The target is a GrdX family protein from Eubacteriales, or possibly one domain of it. Its binding site combines a helical surface with neighbouring loops, and the binder is a helical miniprotein of 93 residues.

Target sequence: MYRIVTNNRLCRDKYGSQVEMDYLENGSYLDVLLKVKDYIQKGWCLETHPMTGSLKPNQTPYKSVMISNRPVDREDFYNQEITMENSVSICQKFQAIRQTPDWPEHLREDYREVDLSLIEGALQKILNF

Starting binder: SERRDLAEEFEERLESFRKRGDFAALIPFLRAFRDRLEARLEDPSEAVRRAVRFLHAHVRSLLWDAPDGDPERRAHYAEVLAEVEALEARLNQ

Predicted complex (target, then binder):
């Protein structure tokens, strides 16, 4: 079973009826990563990398991550824990250097579209659309 | 699909320039990509519309992140940003 953790309204609107979803309406990029980290600690599997794309976590406000409950062996569990710890640390580091701007809404929508496109690549592979 | 759309192509190439630190080559790339999208404005597909949004978001982010100590680079990003904003405005008419 697949699940998306996202703060991106476009992802919720387009895929919320097709995929189980944690929609963090007022959540930050960091909040998404922390929620995913909690799932990984409970044995869920990362299906997408939490730092996918060329935009930095202090540039875009939005992130979608796909996870699944498929079995995770011990090596993969440790690698995914390290991945999530590193992702949280990188996000915190960049935001400490310079906070994500309070972008105007039309630019926020552009950032939402970038995030949607990235998660759609993973969804097409899994959902056979 | 197996074929990448314009936005995915843009993302991958942009990341390549950023990893190499080749910011001087990045400006001509952004302009060339903008020109490529402009050529398709007469009958824009959803792929073209997505690519324009991607270009706008990334150029704005490059300007935001540009070092204060490099005013020439900041000026180039600001010029490209203005060009891309004009392109996006034409799409939204």
């Amino acid at each position: 079973m697949y699940r998306i953790v996202t703060n991106n309204r476009l992802c919720r609107d387009k895929y919320g009826s097709q995929v189980e979803m944690d929609y963090l309406e007022n959540g930050s990029y960091l909040d998404v990563l922390l929620k995913v980290k909690d799932y990984i600690q409970k044995g869920w599997c990362l299906e997408t990398h939490p730092m996918t794309g060329s935009l930095k976590p202090n540039q875009t406000p939005y992130k979608s991550v796909m996870i699944s409950n498929r079995p995770v062996d011990r090596e993969d569990f440790y690698n995914q824990e390290i991945t999530m710890e590193n992702s949280v640390s990188i996000c915190q580091k960049f935001q400490a250097i310079r906070q994500t701007p309070d972008w105007p809404e039309h630019l926020r929508e552009d950032y939402r579209e970038v995030d949607l496109s990235l998660i759609e690549g993973a969804l097409q592979k899994i959902l056979n659309f | 699909s197996e074929r990448r759309d314009l936005a995915e192509e843009f993302e991958e190439r942009l990341e390549s320039f950023r990893k190499r630190g080749d910011f001087a080559a990045l400006i001509p790339f952004l302009r060339a990509f903008r020109d490529r999208l402009e050529a398709r404005l007469e009958d824009p597909s959803e792929a073209v519309r997505r690519a324009v949004r991607f270009l706008h978001a990334h150029v704005r982010s490059l300007l935001w992140d540009a070092p204060d100590g490099d005013p020439e680079r900041r000026a180039h990003y600001a010029e490209v940003l203005a060009e891309v904003e004009a392109l996006e405005a034409r799409l939204n008419q």

The target's helical surface includes L107, D110, Y111, E113, V114, S117 and E120, while its loops supply G53 to K56, Q59, R98, P101 and W103. Every structure and outcome here comes from computation, and none is confirmed by experiment. Mutations are always in the binder, and each variant is compared with the parent, the best design up to that point.

Problem: If R53K and H56R go into the binder, is the predicted complex more or less stable?

Solution: More stable, and both are kept. In helix 3, R56 forms a salt bridge with target D110, where histidine offers a hydrogen bond and contact with target L107. K53 stays against target D110 but loses arginine's salt bridge to target E113. The new charge pair may outweigh that loss, though neither mutation is tested alone.

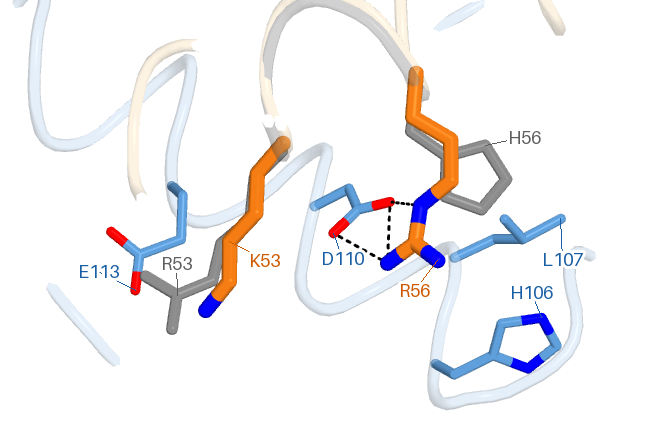
H56R and R53K near target L107, D110 and E113, with old side chains gray, new ones orange and target residues blue. Each close-up shows one of several predicted models, with close polar atoms joined by dashes; the discussion ignores those that don't recur across predictions.

Problem: After L6E, is the binder predicted to attach better than before?

Solution: Yes, far better, and L6E joins the parent. Neither side chain at this helix 1 position holds a steady target contact. Binder R50 and K53 settle against target E113 as binder F54 leaves it, so the effect may be indirect, but the contacts do not explain its size.

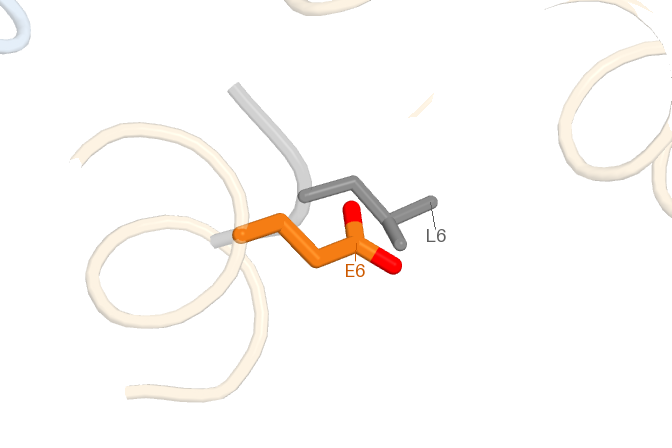
L6E, with no target residue near enough to draw.

Problem: Does D65A leave predicted binding unchanged?

Solution: No, it drops sharply, and the parent stands. Binder D65, in helix 3, forms a salt bridge with target K56, whereas alanine only grazes target Q59. Losing the charge pair is the likely cost in this parent.

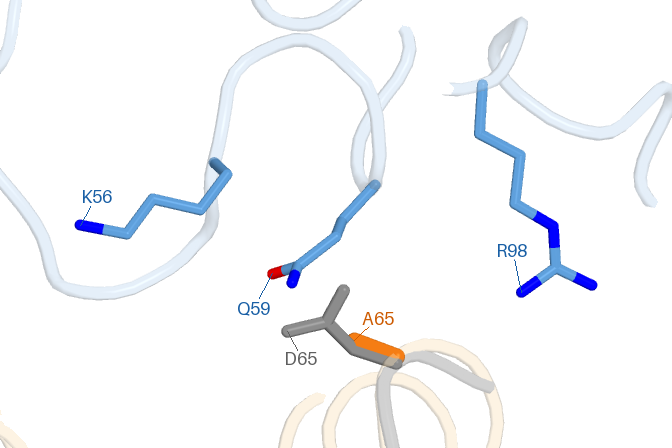
D65A beside target K56, Q59 and R98.

Problem: Evaluate the effect of F54I, R60V and D65A on predicted affinity.

Solution: Predicted affinity increases, and all three helix 3 mutations are carried forward. I54 keeps phenylalanine's contact with target V114 and trades target S117 for E113. V60 lies against target W103 and L107, as arginine does, and binder R56 now reaches L107 too. Compact hydrophobic side chains may suit these surfaces. D65A again removes the bridge to target K56, so one or both of its companions apparently compensate.

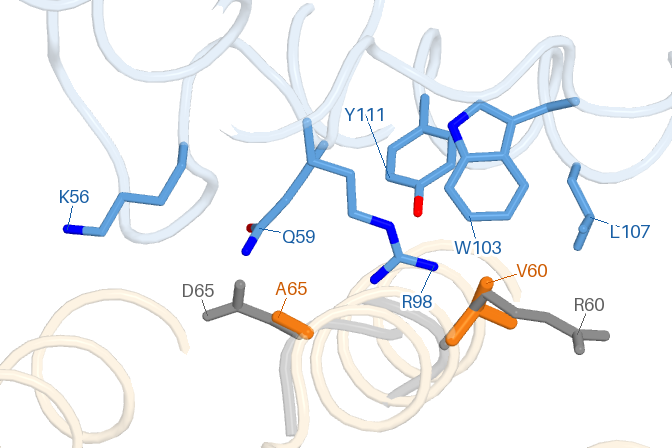
R60V and D65A among target K56, R98, W103 and L107.

Problem: Is R20A predicted to improve binding, or is it a liability?

Solution: Neither; it is about neutral and is not kept. This helix 1 position has no lasting target contact as arginine or alanine, so the interface presumably has little use for its charge.

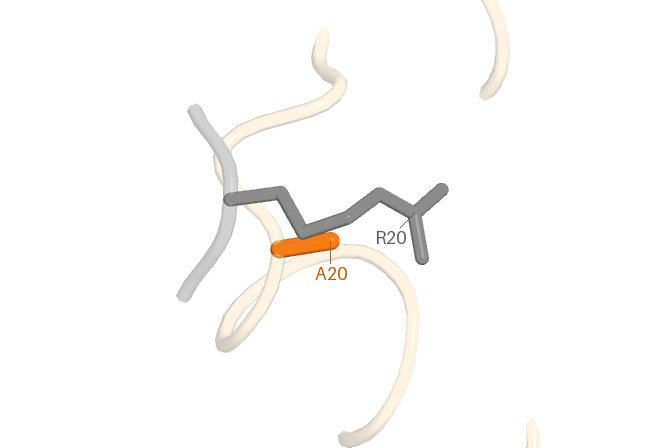
R20A, with no target residue within drawing range.

Problem: With K53M, V60L and S61N, is the modelled complex more or less stable?

Solution: Much less stable, so the parent stays. All three sit in helix 3 and widen their contacts: M53 adds target E109, L60 adds target Y111, and N61 adds target L55 while keeping its hydrogen bond to Y111. However, binder A57 loses its backbone hydrogen bond to Y111. Crowding there, or losing a positive charge beside target D110 and E113, could be responsible.

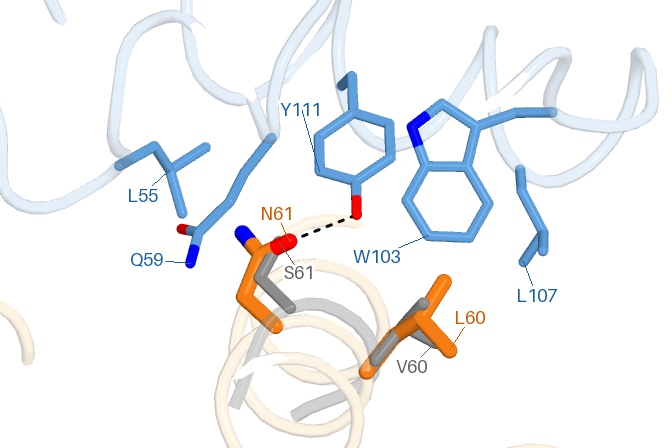
S61N and V60L near target L55, Q59, W103 and Y111.

Problem: Is the binder expected to attach better after E11R, L55H and L91V?

Solution: No, far less well, and the variant is dropped. In helix 1, E11 hydrogen-bonds to target S54 and touches target L118, while R11 holds neither. The pose shifts, and binder L14 also leaves target S54. Binder positions 55 (helix 3) and 91 (helix 4) lack steady target contacts before and after, though replacing their leucines might disturb the fold.

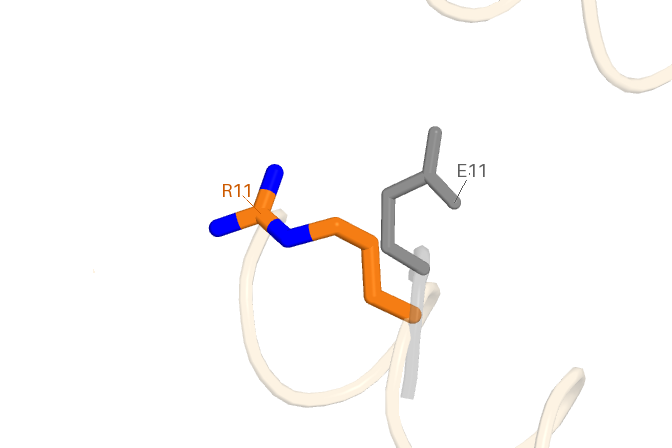
E11R, with the old binder laid onto the new pose and no target residue close enough to draw.

Problem: Is predicted binding unchanged by V60E?

Solution: No, it falls steeply, and valine stays. Glutamate at this helix 3 position still meets target W103 and L107, but puts a negative charge against hydrophobic side chains, probably at a cost in lost hydration. Neighbouring binder S61 also exchanges its hydrogen bond to target Y111 for simple contact.

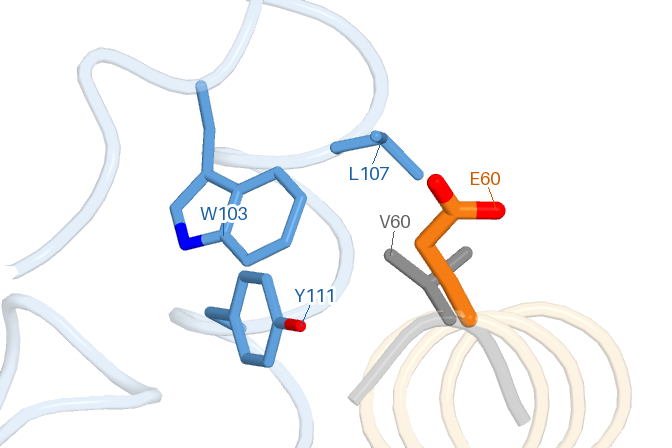
V60E facing target W103, L107 and Y111.

Problem: What do E11R and L62A do to predicted affinity?

Solution: Predicted affinity decreases, and neither is kept. R11 stays near target L118 but hydrogen-bonds to target S117 instead of S54. Binder position 62, in helix 3, makes no steady contact either way. Both E11R variants lose the bond to target S54, which suggests it matters, although each carries other mutations.

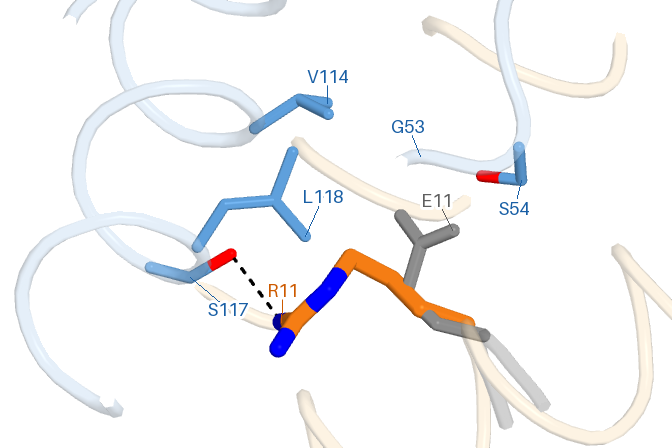
E11R near target S54, S117 and L118.

Problem: Are A7T, E15G, S61Y and W64E together a predicted improvement or a liability?

Solution: A severe liability, so the parent remains. The variant cannot be placed reliably, leaving only the old contacts as clues. A7 and E15, in helix 1, merely brush the target. In helix 3, S61 hydrogen-bonds to target Y111, and W64 lies against target N58, Q59, R98, P101 and W103. Losing that broad aromatic surface is a plausible cause, as is forcing tyrosine into serine's space.

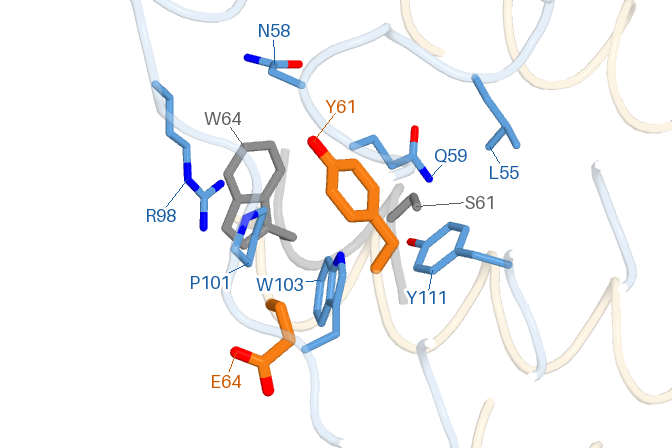
W64E and S61Y with target Q59, R98, P101, W103 and Y111.

Problem: Would P28R and R34I make the computed complex more or less stable?

Solution: It is about equally stable, and the parent is retained. Both positions lie in helix 2 and have no steady target contact before or after, which may be why such different side chains are tolerated.

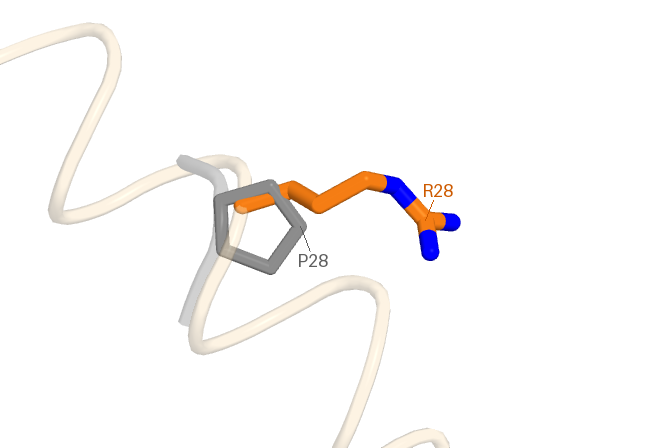
P28R, with no target residue nearby to draw.

Problem: Do R4K and R18A make the binder attach better in the prediction?

Solution: No, about as before, so neither is adopted. Binder position 4, in a loop, stays clear of the target. R18, in helix 1, only skims target S54 and K56, and the loss of that light touch seems to cost little.

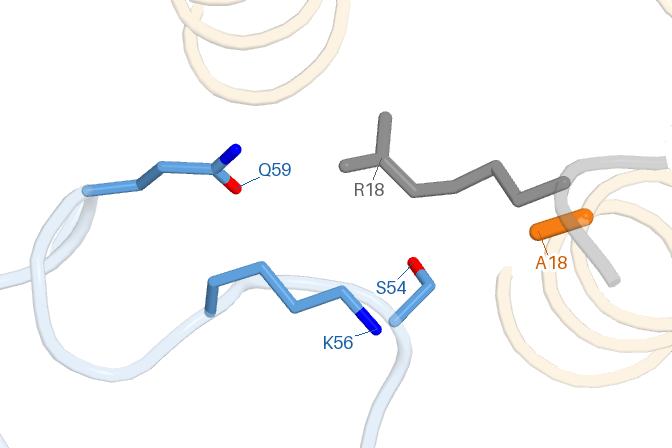
R18A near target S54, K56 and Q59.

Problem: Do I54F and H58I leave predicted binding where it is?

Solution: No, it goes far down, and the variant is discarded. In helix 3, F54 keeps target V114 but loses E113. I58 still touches target L55, but gives up histidine's hydrogen bond to target S54 and its contact with V114. Binder R56 loses target L107, and binder A57 its backbone bond to target Y111. A new salt bridge from binder E15 to target K56 apparently cannot offset this.

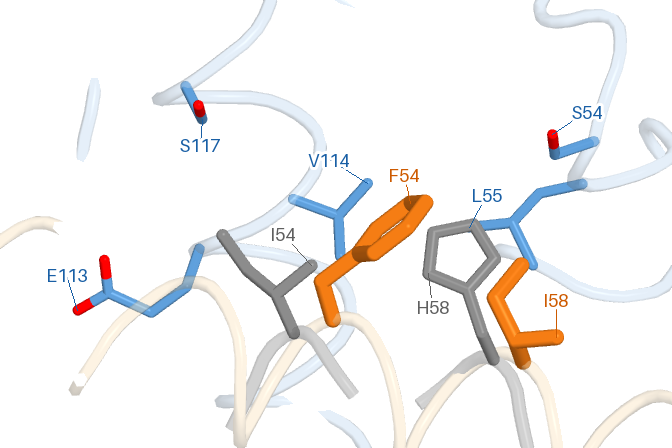
H58I and I54F beside target S54, L55, E113 and V114.

Problem: Evaluate how E11V, E15A, A57L and V60I affect predicted affinity.

Solution: Predicted affinity decreases greatly, and none is kept. In helix 1, V11 touches target S54 without glutamate's hydrogen bond, and A15 loses a faint contact. In helix 3, I60 keeps valine's partners, while L57 stays against target D110 and Y111 but switches its backbone hydrogen bond from Y111 to target Q59. Binder R50 loses its salt bridges to target E113 and E120, perhaps because the extra bulk displaces the helix.

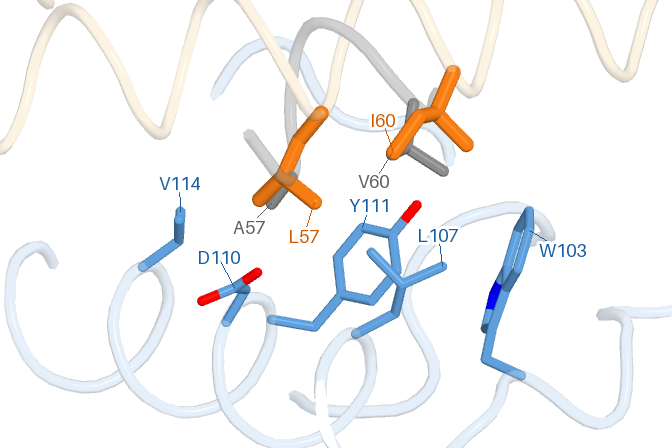
A57L and V60I against target W103, L107, D110 and Y111.

Problem: Are R50F and H58R expected to help binding or hinder it?

Solution: They are predicted to hinder it badly, and the parent holds. No trustworthy arrangement emerges for this pair of helix 3 mutations. Phenylalanine cannot reproduce R50's salt bridges to target E113 and E120, and arginine may fit poorly where H58 bonds to target S54 and nestles against L55 and V114.

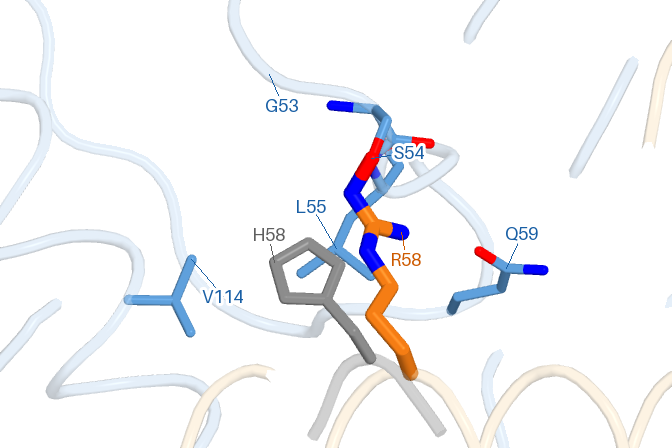
H58R near target S54, L55, Q59 and V114.

Problem: If R4F, E15Q, I54E and P71L go in, is the predicted complex more or less stable?

Solution: More stable, and all four enter the parent. In helix 1, Q15 turns a glancing contact into a hydrogen bond to the backbone of target G53, and rests against target S54. Its amide can donate a hydrogen bond, which glutamate's carboxylate cannot. In helix 3, E54 keeps isoleucine's contacts with target E113 and V114, despite sharing E113's charge. F4 (loop) and L71 (helix 4) remain off the interface, while binder R3 gains target S117. Q15 is a plausible contributor, but no mutation is isolated.

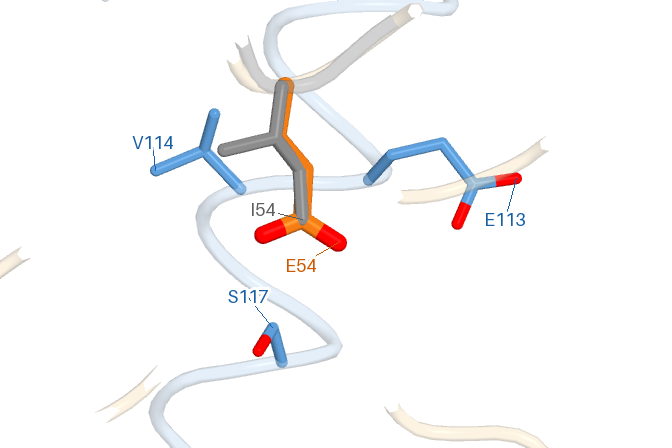
I54E next to target E113, V114 and S117.

Problem: After S1D, A57F and S61N, is attachment predicted to be better?

Solution: No, it is far worse, with no dependable placement, and the parent is unchanged. Binder S1, in a loop, only brushes target K14 and E120. In helix 3, A57 sits against target D110 and Y111, and S61 hydrogen-bonds to Y111. Larger side chains may simply lack room there.

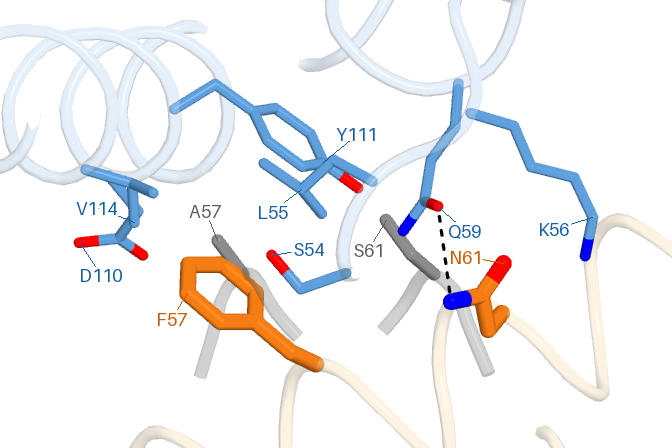
A57F and S61N among target L55, Q59, D110 and Y111.

Problem: Do R50I and K53N leave computed binding unchanged?

Solution: No, it declines sharply, the pose becomes uncertain, and both are rejected. In the parent's helix 3, R50 bridges to target E113 and E120, and K53 lies against target D110 and E113. Removing both positive charges probably spoils the match to this acidic surface.

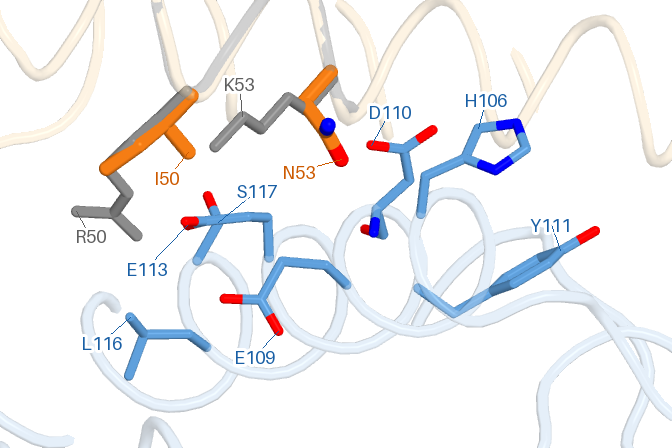
R50I and K53N, with the variant laid onto the parent's pose, near target D110, E113 and L116.

The best design overall carries R4F, L6E, E15Q, R53K, F54E, H56R, R60V, D65A and P71L. It is predicted to bind far better than the starting binder, with a confidently modelled interface.

Final binder: SERFDEAEEFEERLQSFRKRGDFAALIPFLRAFRDRLEARLEDPSEAVRRAVKELRAHVVSLLWAAPDGDLERRAHYAEVLAEVEALEARLNQ

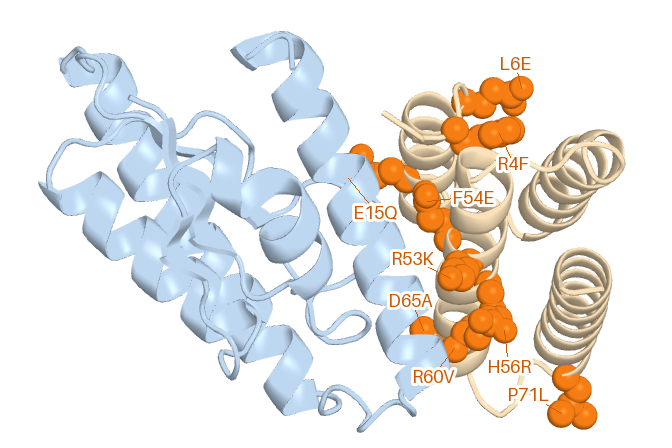
The whole final complex, with the target pale blue, the binder pale orange and side chains that differ from the start as orange spheres.

The predictions favor a binder whose helix 3 presents positive side chains at 50, 53 and 56 to target D110, E113 and E120. They favor small residues at binder 57 and 61 beside target Y111, valine at 60 against target W103 and L107, and tryptophan at 64 across the loops around target Q59 and P101. Target G53 and S54 suit hydrogen-bonding partners, here binder E11, Q15 and H58. Binder 54, beside target V114, accepts isoleucine or glutamate in improved variants.

The predictions argue against a negative charge at binder 60, bulk at 57 or 61, and removing the positive charges or the hydrogen bonds to target S54. Dropping binder D65's salt bridge is costly alone and tolerated alongside F54I and R60V. Most of these preferences are inferred from grouped mutations, and L6E shows that a position outside the interface can also matter.